A binder at this site has to cover small nonpolar side chains while satisfying the charged groups and exposed backbone around them. The target is a methyltransferase domain-containing protein, and the surface in question is formed mainly by a helix and the neighbouring β-strands. The binder is a nanobody, with three variable loops, CDR1 to CDR3, on a supporting framework.

Target sequence: MQPSVTGAAAGQVSPTAEATEDSIMASSRDHWDETYRTKAETLVSWYQPSPERSLALIGSVAPSRSAGIIDIGGGASRLIDGLLAEGYGDLTVLDISTVALDRAKARLGPRAETVNWIAADIARWRPSRIWDVWHDRAVFHFLTERPAQEAYIAALMQATRAGSAVVIATFAPTGPERCSGLPVQRYDASALAARLGADFELVAQAEEAHVTPAGATQDFQYGVFRRR

Starting nanobody: QVQLVESGGGLVQAGGSLRLSCAASGFTSGVLVSAWYRQAPGKQRELVAAILPLGEKNYADFVKGRFTISRGNAKNTVYLQMNSLSVEDTAVYYCATLGNDRLGRFPLYWGQGTQVTVSS

Structure prediction before any mutation:
């Protein structure tokens, strides 16, 4: 994560400069660390007490409990708890926020020692292995600029092989234009498929009406892909 | 409300075949995943097979080509054809579906289960 780009001119900030600063802030470890320091895990807008859809999808595309699974941006998610409970033994959680990762480790106690934890910026990370499942809920959509999206897709390609499953959830086109005060790129499943490219075959899609802790509805889409 | 009803279980000799059916009703839109699970006494419930909306099928390792999941013509029915059954296949088999409800949520729905017993 890099510091925000200063672009304000005499008394006004152009929409382009504001969007650039917001994109830098979305990838900043300091922003996410501060968000998690100042909000309880259960009060962030993307919190799910039980990520039933992600668990069902992962189980359906990777029924072997020996499958290697990576959760991108999963530090504040309860998905890792569910995957452990289902008996998966090769789990990785990547998050830019060490605060989020430390909270997850504390919550899991001794079980945290069976999980691989990576503190990294997905847009700058070089995968060192291949996984059978790549899961991302509400991370890719913060990458609103093409170079960051391309860096993510390059990591995804390096981290997967023919037959790997990819589950990516973003705000749907009917969802909010911002998440955690930052702009997002919204997708339906076909738009996400087009952005990922021909190496990823869309094999399922879903829409979800997520209810935030404050009671608001955020429309998500899930795209499920098989790496060619 | 969403309802899943299994049928086709029963007693069968080892090496034999059974076809399980799951009739689904009450969905307001599409089904994301249809699946069969099983649970033998004293064991955790485990996935047997899943079918995704665009036709992809995935099987647990223990299936070893013996079972086939499929959908009926109307897409409201899911089948599990089980061939070359052995005593290790004895379990209660459950239909499960991840499908959209009226609130736009995709809860995982379960049937009541159907017993499969394989005799040696």
């Amino acid at each position: 994560m890099q510091p925000s780009v200063t672009g304000a001119a005499a008394g006004q900030v152009s929409p382009t400069a504001e969007a650039t600063e917001d994109s830098i802030m979305a990838s900043s470890r300091d922003h996410w660390d501060e968000t998690y320091r100042t909000k309880a895990e259960t009060l962030v807008s993307w919190y799910q007490p039980s990520p039933e859809r992600s668990l069902a999808l992962i189980g359906s595309v990777a029924p072997s409990r020996s499958a290697g699974i990576i959760d991108i941006g999963g530090g504040a998610s309860r998905l890792i708890d569910g995957l452990l409970a289902e008996g998966y033994g090769d789990l990785t959680v990547l998050d830019i926020s060490t605060v989020a990762l430390d909270r997850a480790k504390a919550r899991l106690g001794p079980r945290a020692e069976t999980v691989n934890w990576i503190a990294a910026d997905i847009a700058r990370w070089r995968p060192s292995r291949i996984w059978d499942v790549w899961h991302d809920r509400a991370v890719f959509h913060f990458l609103t600029e093409r170079p960051a999206q391309e860096a993510y897709i390059a990591a995804l390609m390096q981290a997967t092989r023919a037959g790997s499953a990819v589950v990516i959830a973003t705000f749907a086109p009917t969802g909010p234009e911002r998440c955690s005060g930052l702009p997002v790129q919204r997708y339906d499943a076909s738009a996400l498929a087009a952005r990922l490219g021909a190496d990823f075959e869309l094999v399922a899609q879903a829409e979800e009406a997520h209810v935030t802790p404050a009671g608001a509805t955020q429309d998500f889409q899930y795209g499920v892909f098989r790496r060619r | 409300q969403v309802q899943l009803v299994e049928s086709g279980g029963g007693l069968v000799q080892a090496g034999g075949s059974l076809r399980l059916s799951c009739a689904a009703s009450g969905f307001t839109s599409g089904v994301l995943v249809s699946a069969w699970y099983r649970q033998a006494p004293g064991k955790q419930r485990e996935l047997v097979a899943a079918i995704l909306p665009l036709g992809e099928k995935n099987y647990a390792d223990f299936v070893k080509g013996r079972f086939t999941i499929s959908r009926g013509n109307a897409k409201n029915t899911v089948y599990l054809q089980m061939n070359s059954l052995s005593v290790e296949d004895t379990a209660v088999y459950y239909c499960a579906t991840l499908g959209n409800d009226r609130l736009g949520r995709f809860p995982l729905y379960w049937g009541q289960g159907t017993q499969v017993t394989v005799s040696s």

All structures and binding effects described here come from computation, and none has been measured. Residues are numbered sequentially along each chain, not by an antibody scheme. Every edit is made in the nanobody, and each design is built from and compared with the best design so far.

## Design 1: L54F

With L54F, predicted affinity decreases. Leu54 in CDR2 rests against the target's Val203. A rigid aromatic ring may fit there less easily than leucine, but the variant cannot be placed reliably on the target, so its contacts are unknown.

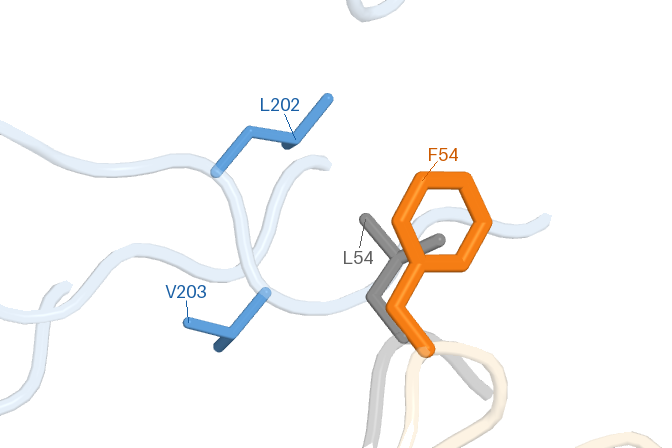
L54F is overlaid on the earlier pose, with the old side chain gray, the new one orange and target residues Leu202 and Val203 blue. Only one of the repeated predictions is pictured each time, with dashes for its possible hydrogen bonds; some don't hold up in repeat predictions, and the text doesn't count them.

## Design 2: G104D

G104D is expected to hurt. Gly104 in CDR3 forms a backbone-to-backbone hydrogen bond with the target's Ala209. The variant's binding geometry is uncertain, but glycine adopts conformations that other residues resist, and aspartate may distort this pairing.

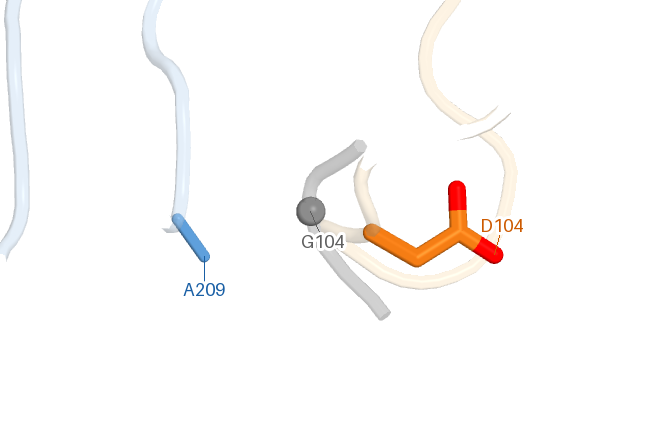
G104D is superimposed on the earlier pose beside target Ala209.

## Design 3: L54V/N58D

The pair L54V/N58D is predicted to be strongly deleterious. In CDR2, Leu54 contacts target Val203, while Asn58 hydrogen-bonds to target Arg226 and the Ser60 backbone. Valine has less reach than leucine, and aspartate lacks asparagine's side-chain hydrogen-bond donor. Either could matter, and no dependable model of the complex emerges.

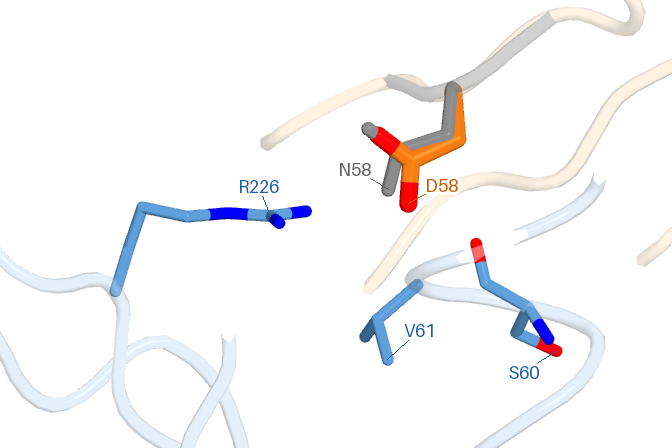
N58D is laid onto the earlier pose near target Ser60, Val61 and Arg226.

## Design 4: L32H

Predicted affinity increases greatly with L32H. Leu32 in CDR1 lies against target Leu57, Ala204, Gln205 and Ala206, whereas His32 finds no consistent partner. The nanobody's Asp61 gains a contact with target Ser64, but its Val33, Leu54 and Asn58 lose their respective interactions with target Ser60, Val203 and Arg226. These contacts do not explain the gain. L32H is carried forward.

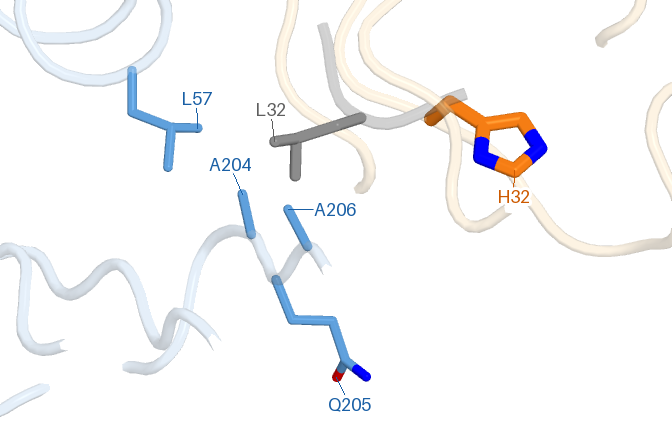
L32H is shown with target Leu57, Ala204, Gln205 and Ala206.

## Design 5: P53S/F106L

P53S/F106L is expected to enhance affinity substantially. In CDR3, Phe106 meets target Arg53 through a backbone hydrogen bond, whereas Leu106 nestles among target Arg53, Ala206, Glu208 and Tyr222. In CDR2, Pro53 contacts target Ala204, whereas Ser53 only grazes that stretch of strand.

Elsewhere, the nanobody's His32 now hydrogen-bonds to the target's Gln205 backbone and touches Ala206. Its Leu54 reaches target Leu202, although its Asp61 no longer packs against target Ser64. Leucine may fit better than the ring, and removing proline may let CDR2 settle, but the two effects cannot be separated. Both edits join L32H in the best design so far.

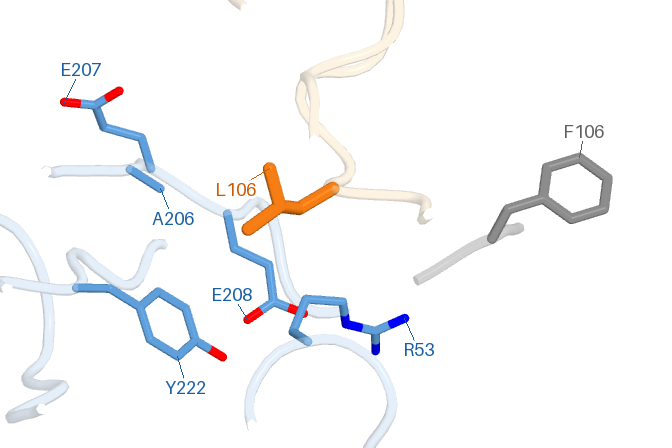
F106L is shown among target Arg53, Ala206, Glu208 and Tyr222, with the old binder laid onto the new pose.

## Design 6: L52I/N100R

L52I/N100R is expected to hurt considerably. Leu52 in CDR2 bridges Ser60 on the target helix and Val203 and Ala204 on the strand, while Asn100 in CDR3 hydrogen-bonds to the target's Glu207 backbone. The variant has no trustworthy placement. Isoleucine's branch near the backbone may spoil the bridge, or arginine may be too long for the space asparagine occupies.

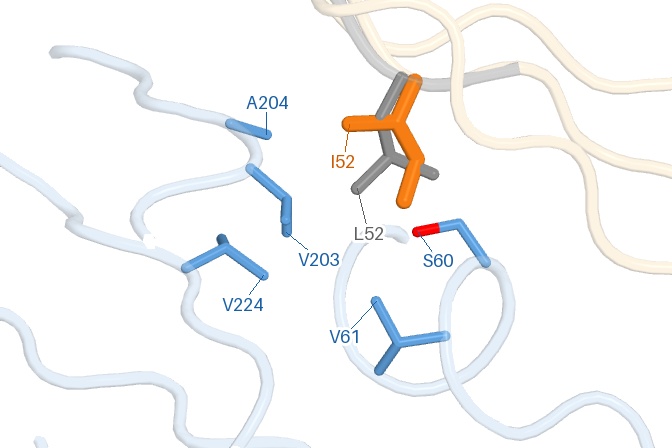
L52I appears with target Ser60, Val61, Val203, Ala204 and Val224.

## Design 7: H32W/N58I

With H32W/N58I, predicted affinity decreases sharply. The nanobody's His32 hydrogen-bonds to the target's Gln205 backbone, and its Asn58 to the target's Ser60 backbone and Arg226. Tryptophan needs more room than histidine, and an isoleucine side chain cannot form hydrogen bonds. Polar anchors in two loops may thus be lost, although the modelled complex is too uncertain to confirm this.

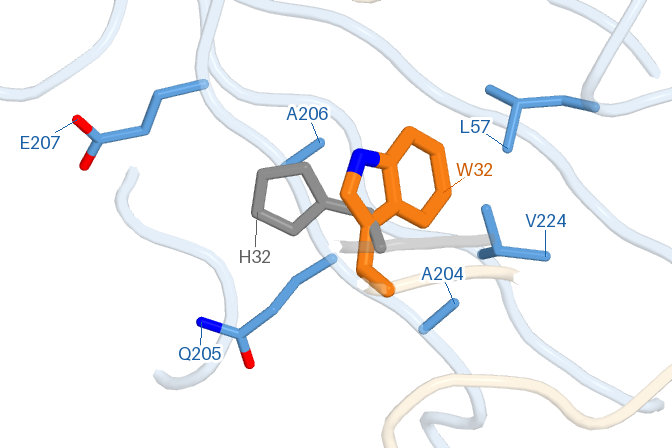
H32W is drawn with target Leu57, Ala204 through Glu207, and Val224.

## Design 8: E56G/N58I

E56G/N58I is predicted to be highly deleterious. Glu56 in CDR2 lies against target Val203 and forms a salt bridge with target Arg226, which also hydrogen-bonds to the nanobody's Asn58. No clear binding mode emerges, but neither new side chain can supply these polar interactions, so the arginine plausibly loses both partners.

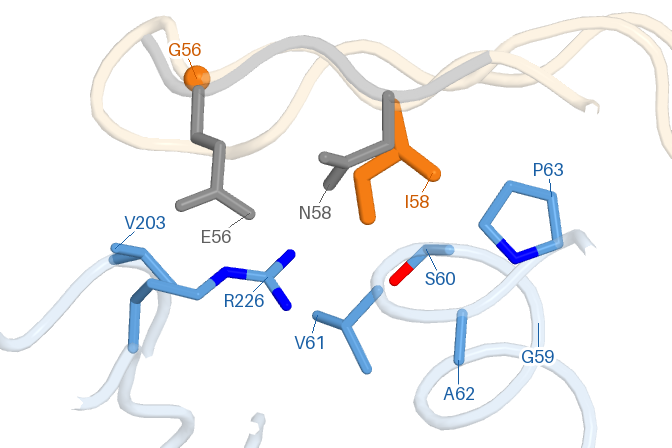
E56G and N58I are overlaid on the earlier pose near target Gly59 through Pro63, Val203 and Arg226.

## Design 9: E56G

On its own, E56G is expected to reduce affinity. Glycine keeps neither the salt bridge to target Arg226 nor the contact with target Val203, and the nanobody's Leu52 loses touch with target Ser60. Glutamate therefore seems useful for both its charge and its carbon chain. The penalty is smaller than in Design 8, suggesting that N58I adds harm there.

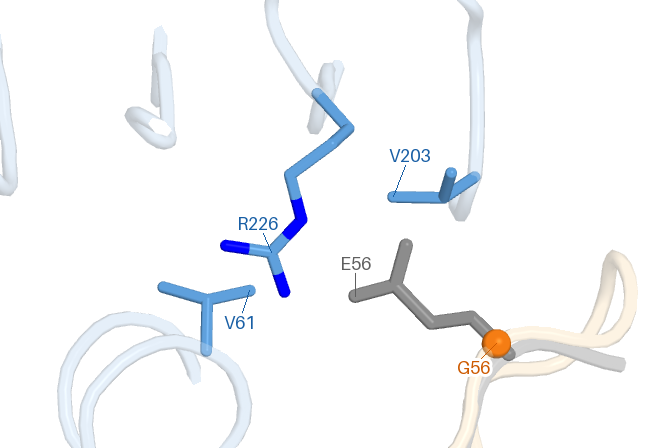
E56G is shown beside target Val61, Val203 and Arg226.

## Design 10: V33A/L108K

A large decrease in predicted affinity follows V33A/L108K. Both positions face the target helix: Val33 in CDR1 contacts its Ser60, and Leu108 in CDR3 covers its Glu52 and Ala56, with a backbone hydrogen bond to Glu52. Lysine could in principle pair with that glutamate, but both edits may sacrifice nonpolar packing. With the variant's placement unresolved, the cause remains open.

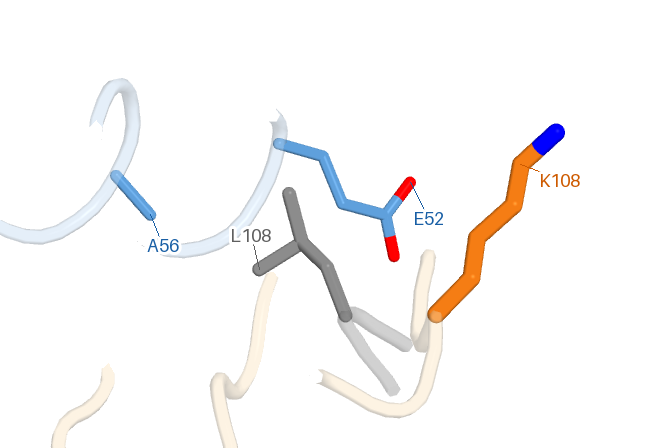
L108K is superimposed on the earlier pose next to target Glu52 and Ala56.

## Design 11: H32W

H32W alone is predicted to be deleterious. Tryptophan retains histidine's contacts with target Gln205 and Ala206 and adds Leu57 and Tyr222, while the nanobody's Asn58 gains packing against target Ser60. However, the hydrogen bond to the Gln205 backbone disappears. The extra contact apparently fails to repay the lost bond or the cost of accommodating a larger ring.

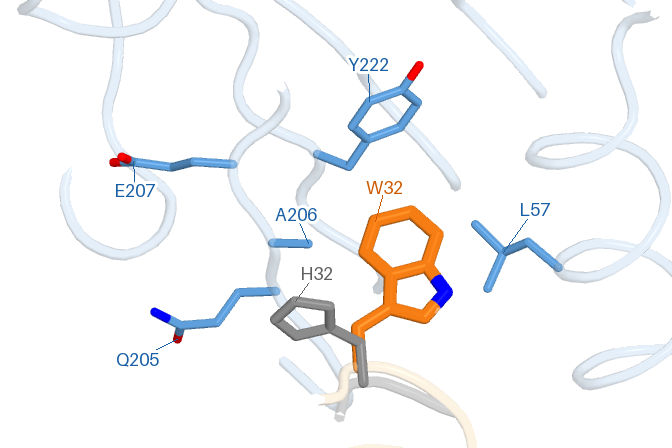
H32W appears among target Leu57, Gln205, Ala206, Glu207 and Tyr222.

## Design 12: Y59F/L106D

Y59F/L106D is expected to reduce affinity. Position 59 in CDR2 only brushes target Pro63 with either ring. Asp106, however, gives up leucine's contacts with target Ala206, Glu208 and Tyr222 and scarcely reaches Arg53, and the nanobody's Gly104 loses its bond to target Ala209. This points to a poor fit for a short, charged side chain at position 106, although the edit is not tested alone.

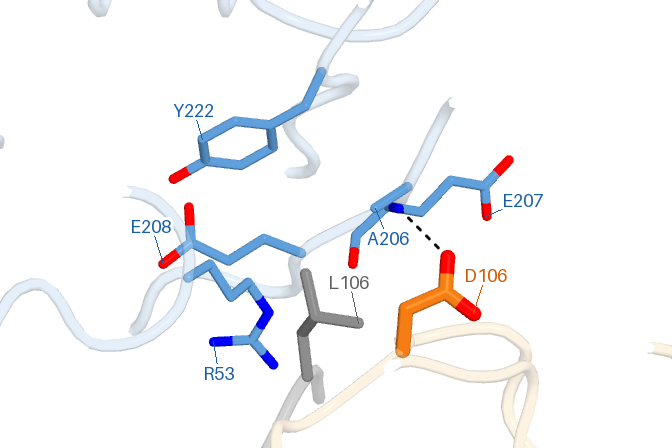
L106D is drawn with target Arg53, Ala206, Glu207, Glu208 and Tyr222.

## Design 13: S53D

S53D is predicted to be neutral. Ser53 in CDR2 skims target Val203 through Gln205, and aspartate makes a firmer contact with target Ala204. The position seems to tolerate either small polar residue, and the best design so far keeps serine.

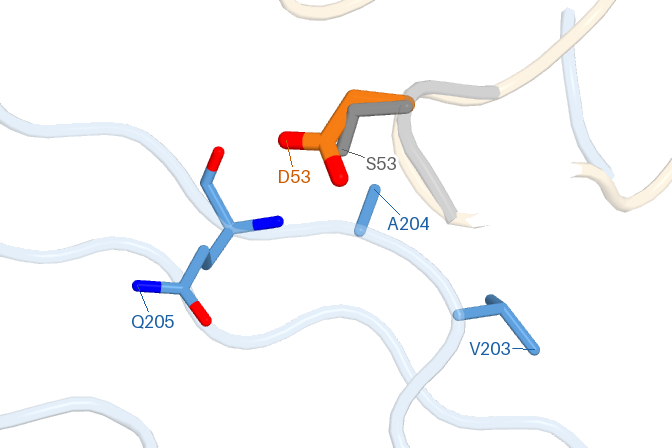
S53D is shown alongside target Val203, Ala204 and Gln205.

## Design 14: V33Q/Y59M

Predicted affinity decreases markedly with V33Q/Y59M. The nanobody's Val33 sits against target Ser60, while its Tyr59 makes only glancing contact with target Pro63. The new contacts cannot be established. Glutamine may crowd the helix, or methionine may support CDR2 less well than tyrosine.

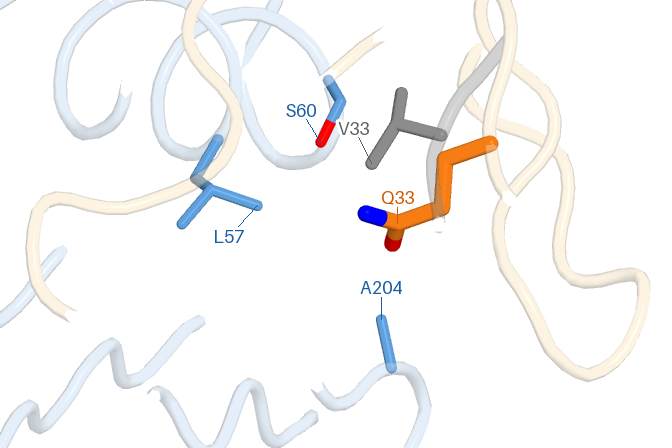
V33Q is laid onto the earlier pose near target Leu57, Ser60 and Ala204.

## Design 15: N100Y

N100Y is expected to hurt badly. Tyr100 preserves the hydrogen bond to the target's Glu207 backbone and adds packing against that residue. Yet Leu106, in the same nanobody loop, loses contact with target Glu208 and Tyr222. The bulky ring probably shifts CDR3, gaining a local contact at the expense of more valuable ones.

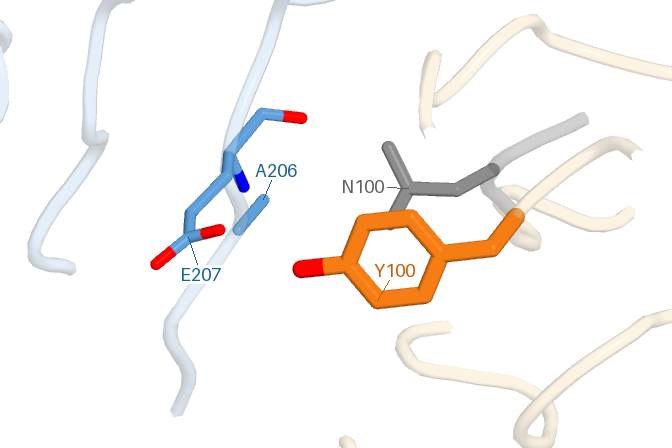
N100Y appears beside target Ala206 and Glu207.

## What the target wants from a binder

The best design overall is Design 5, which carries L32H/P53S/F106L and has far higher predicted affinity than the start. Its interface is modelled with confidence.

Final nanobody: QVQLVESGGGLVQAGGSLRLSCAASGFTSGVHVSAWYRQAPGKQRELVAAILSLGEKNYADFVKGRFTISRGNAKNTVYLQMNSLSVEDTAVYYCATLGNDRLGRLPLYWGQGTQVTVSS

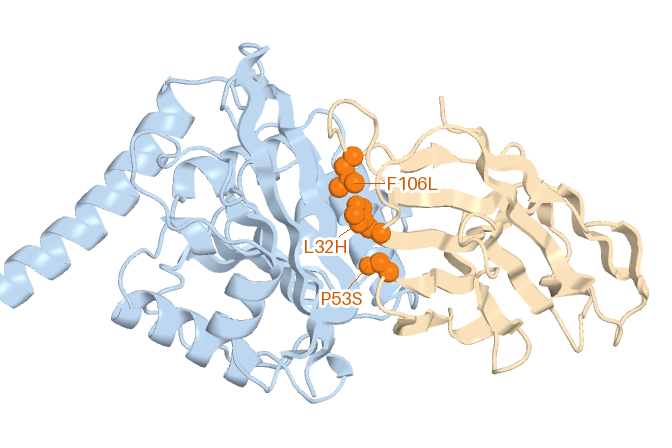
The final complex shows the target in pale blue and the nanobody in pale orange, with the side chains changed by L32H/P53S/F106L as orange spheres.

The predictions favor a binder that follows the target strand with hydrogen bonds to its backbone. The nanobody's His32, Leu54, Asn100 and Gly104 pair in this way with target Gln205, Val203, Glu207 and Ala209, respectively. They also favor an acid at nanobody position 56 and an amide at 58, which together engage target Arg226.

Around these polar anchors, the preferred packing is aliphatic: leucine at nanobody positions 52 and 54 over the strand, leucine at 106 between target Arg53 and Tyr222, and Val33 and Leu108 of the nanobody against the helix. The evidence for positions 33, 52, 58, 106 and 108 comes from paired edits and is less direct. Position 53 accepts serine or aspartate.

The predictions disfavor large aromatic replacements at nanobody positions 32, 54 and 100, aspartate in place of Gly104, loss of the salt bridge from Glu56, and probably charge at 106 or 108. On this surface, a moderately sized side chain that preserves the surrounding interactions is expected to serve better than a larger one that touches more of the target.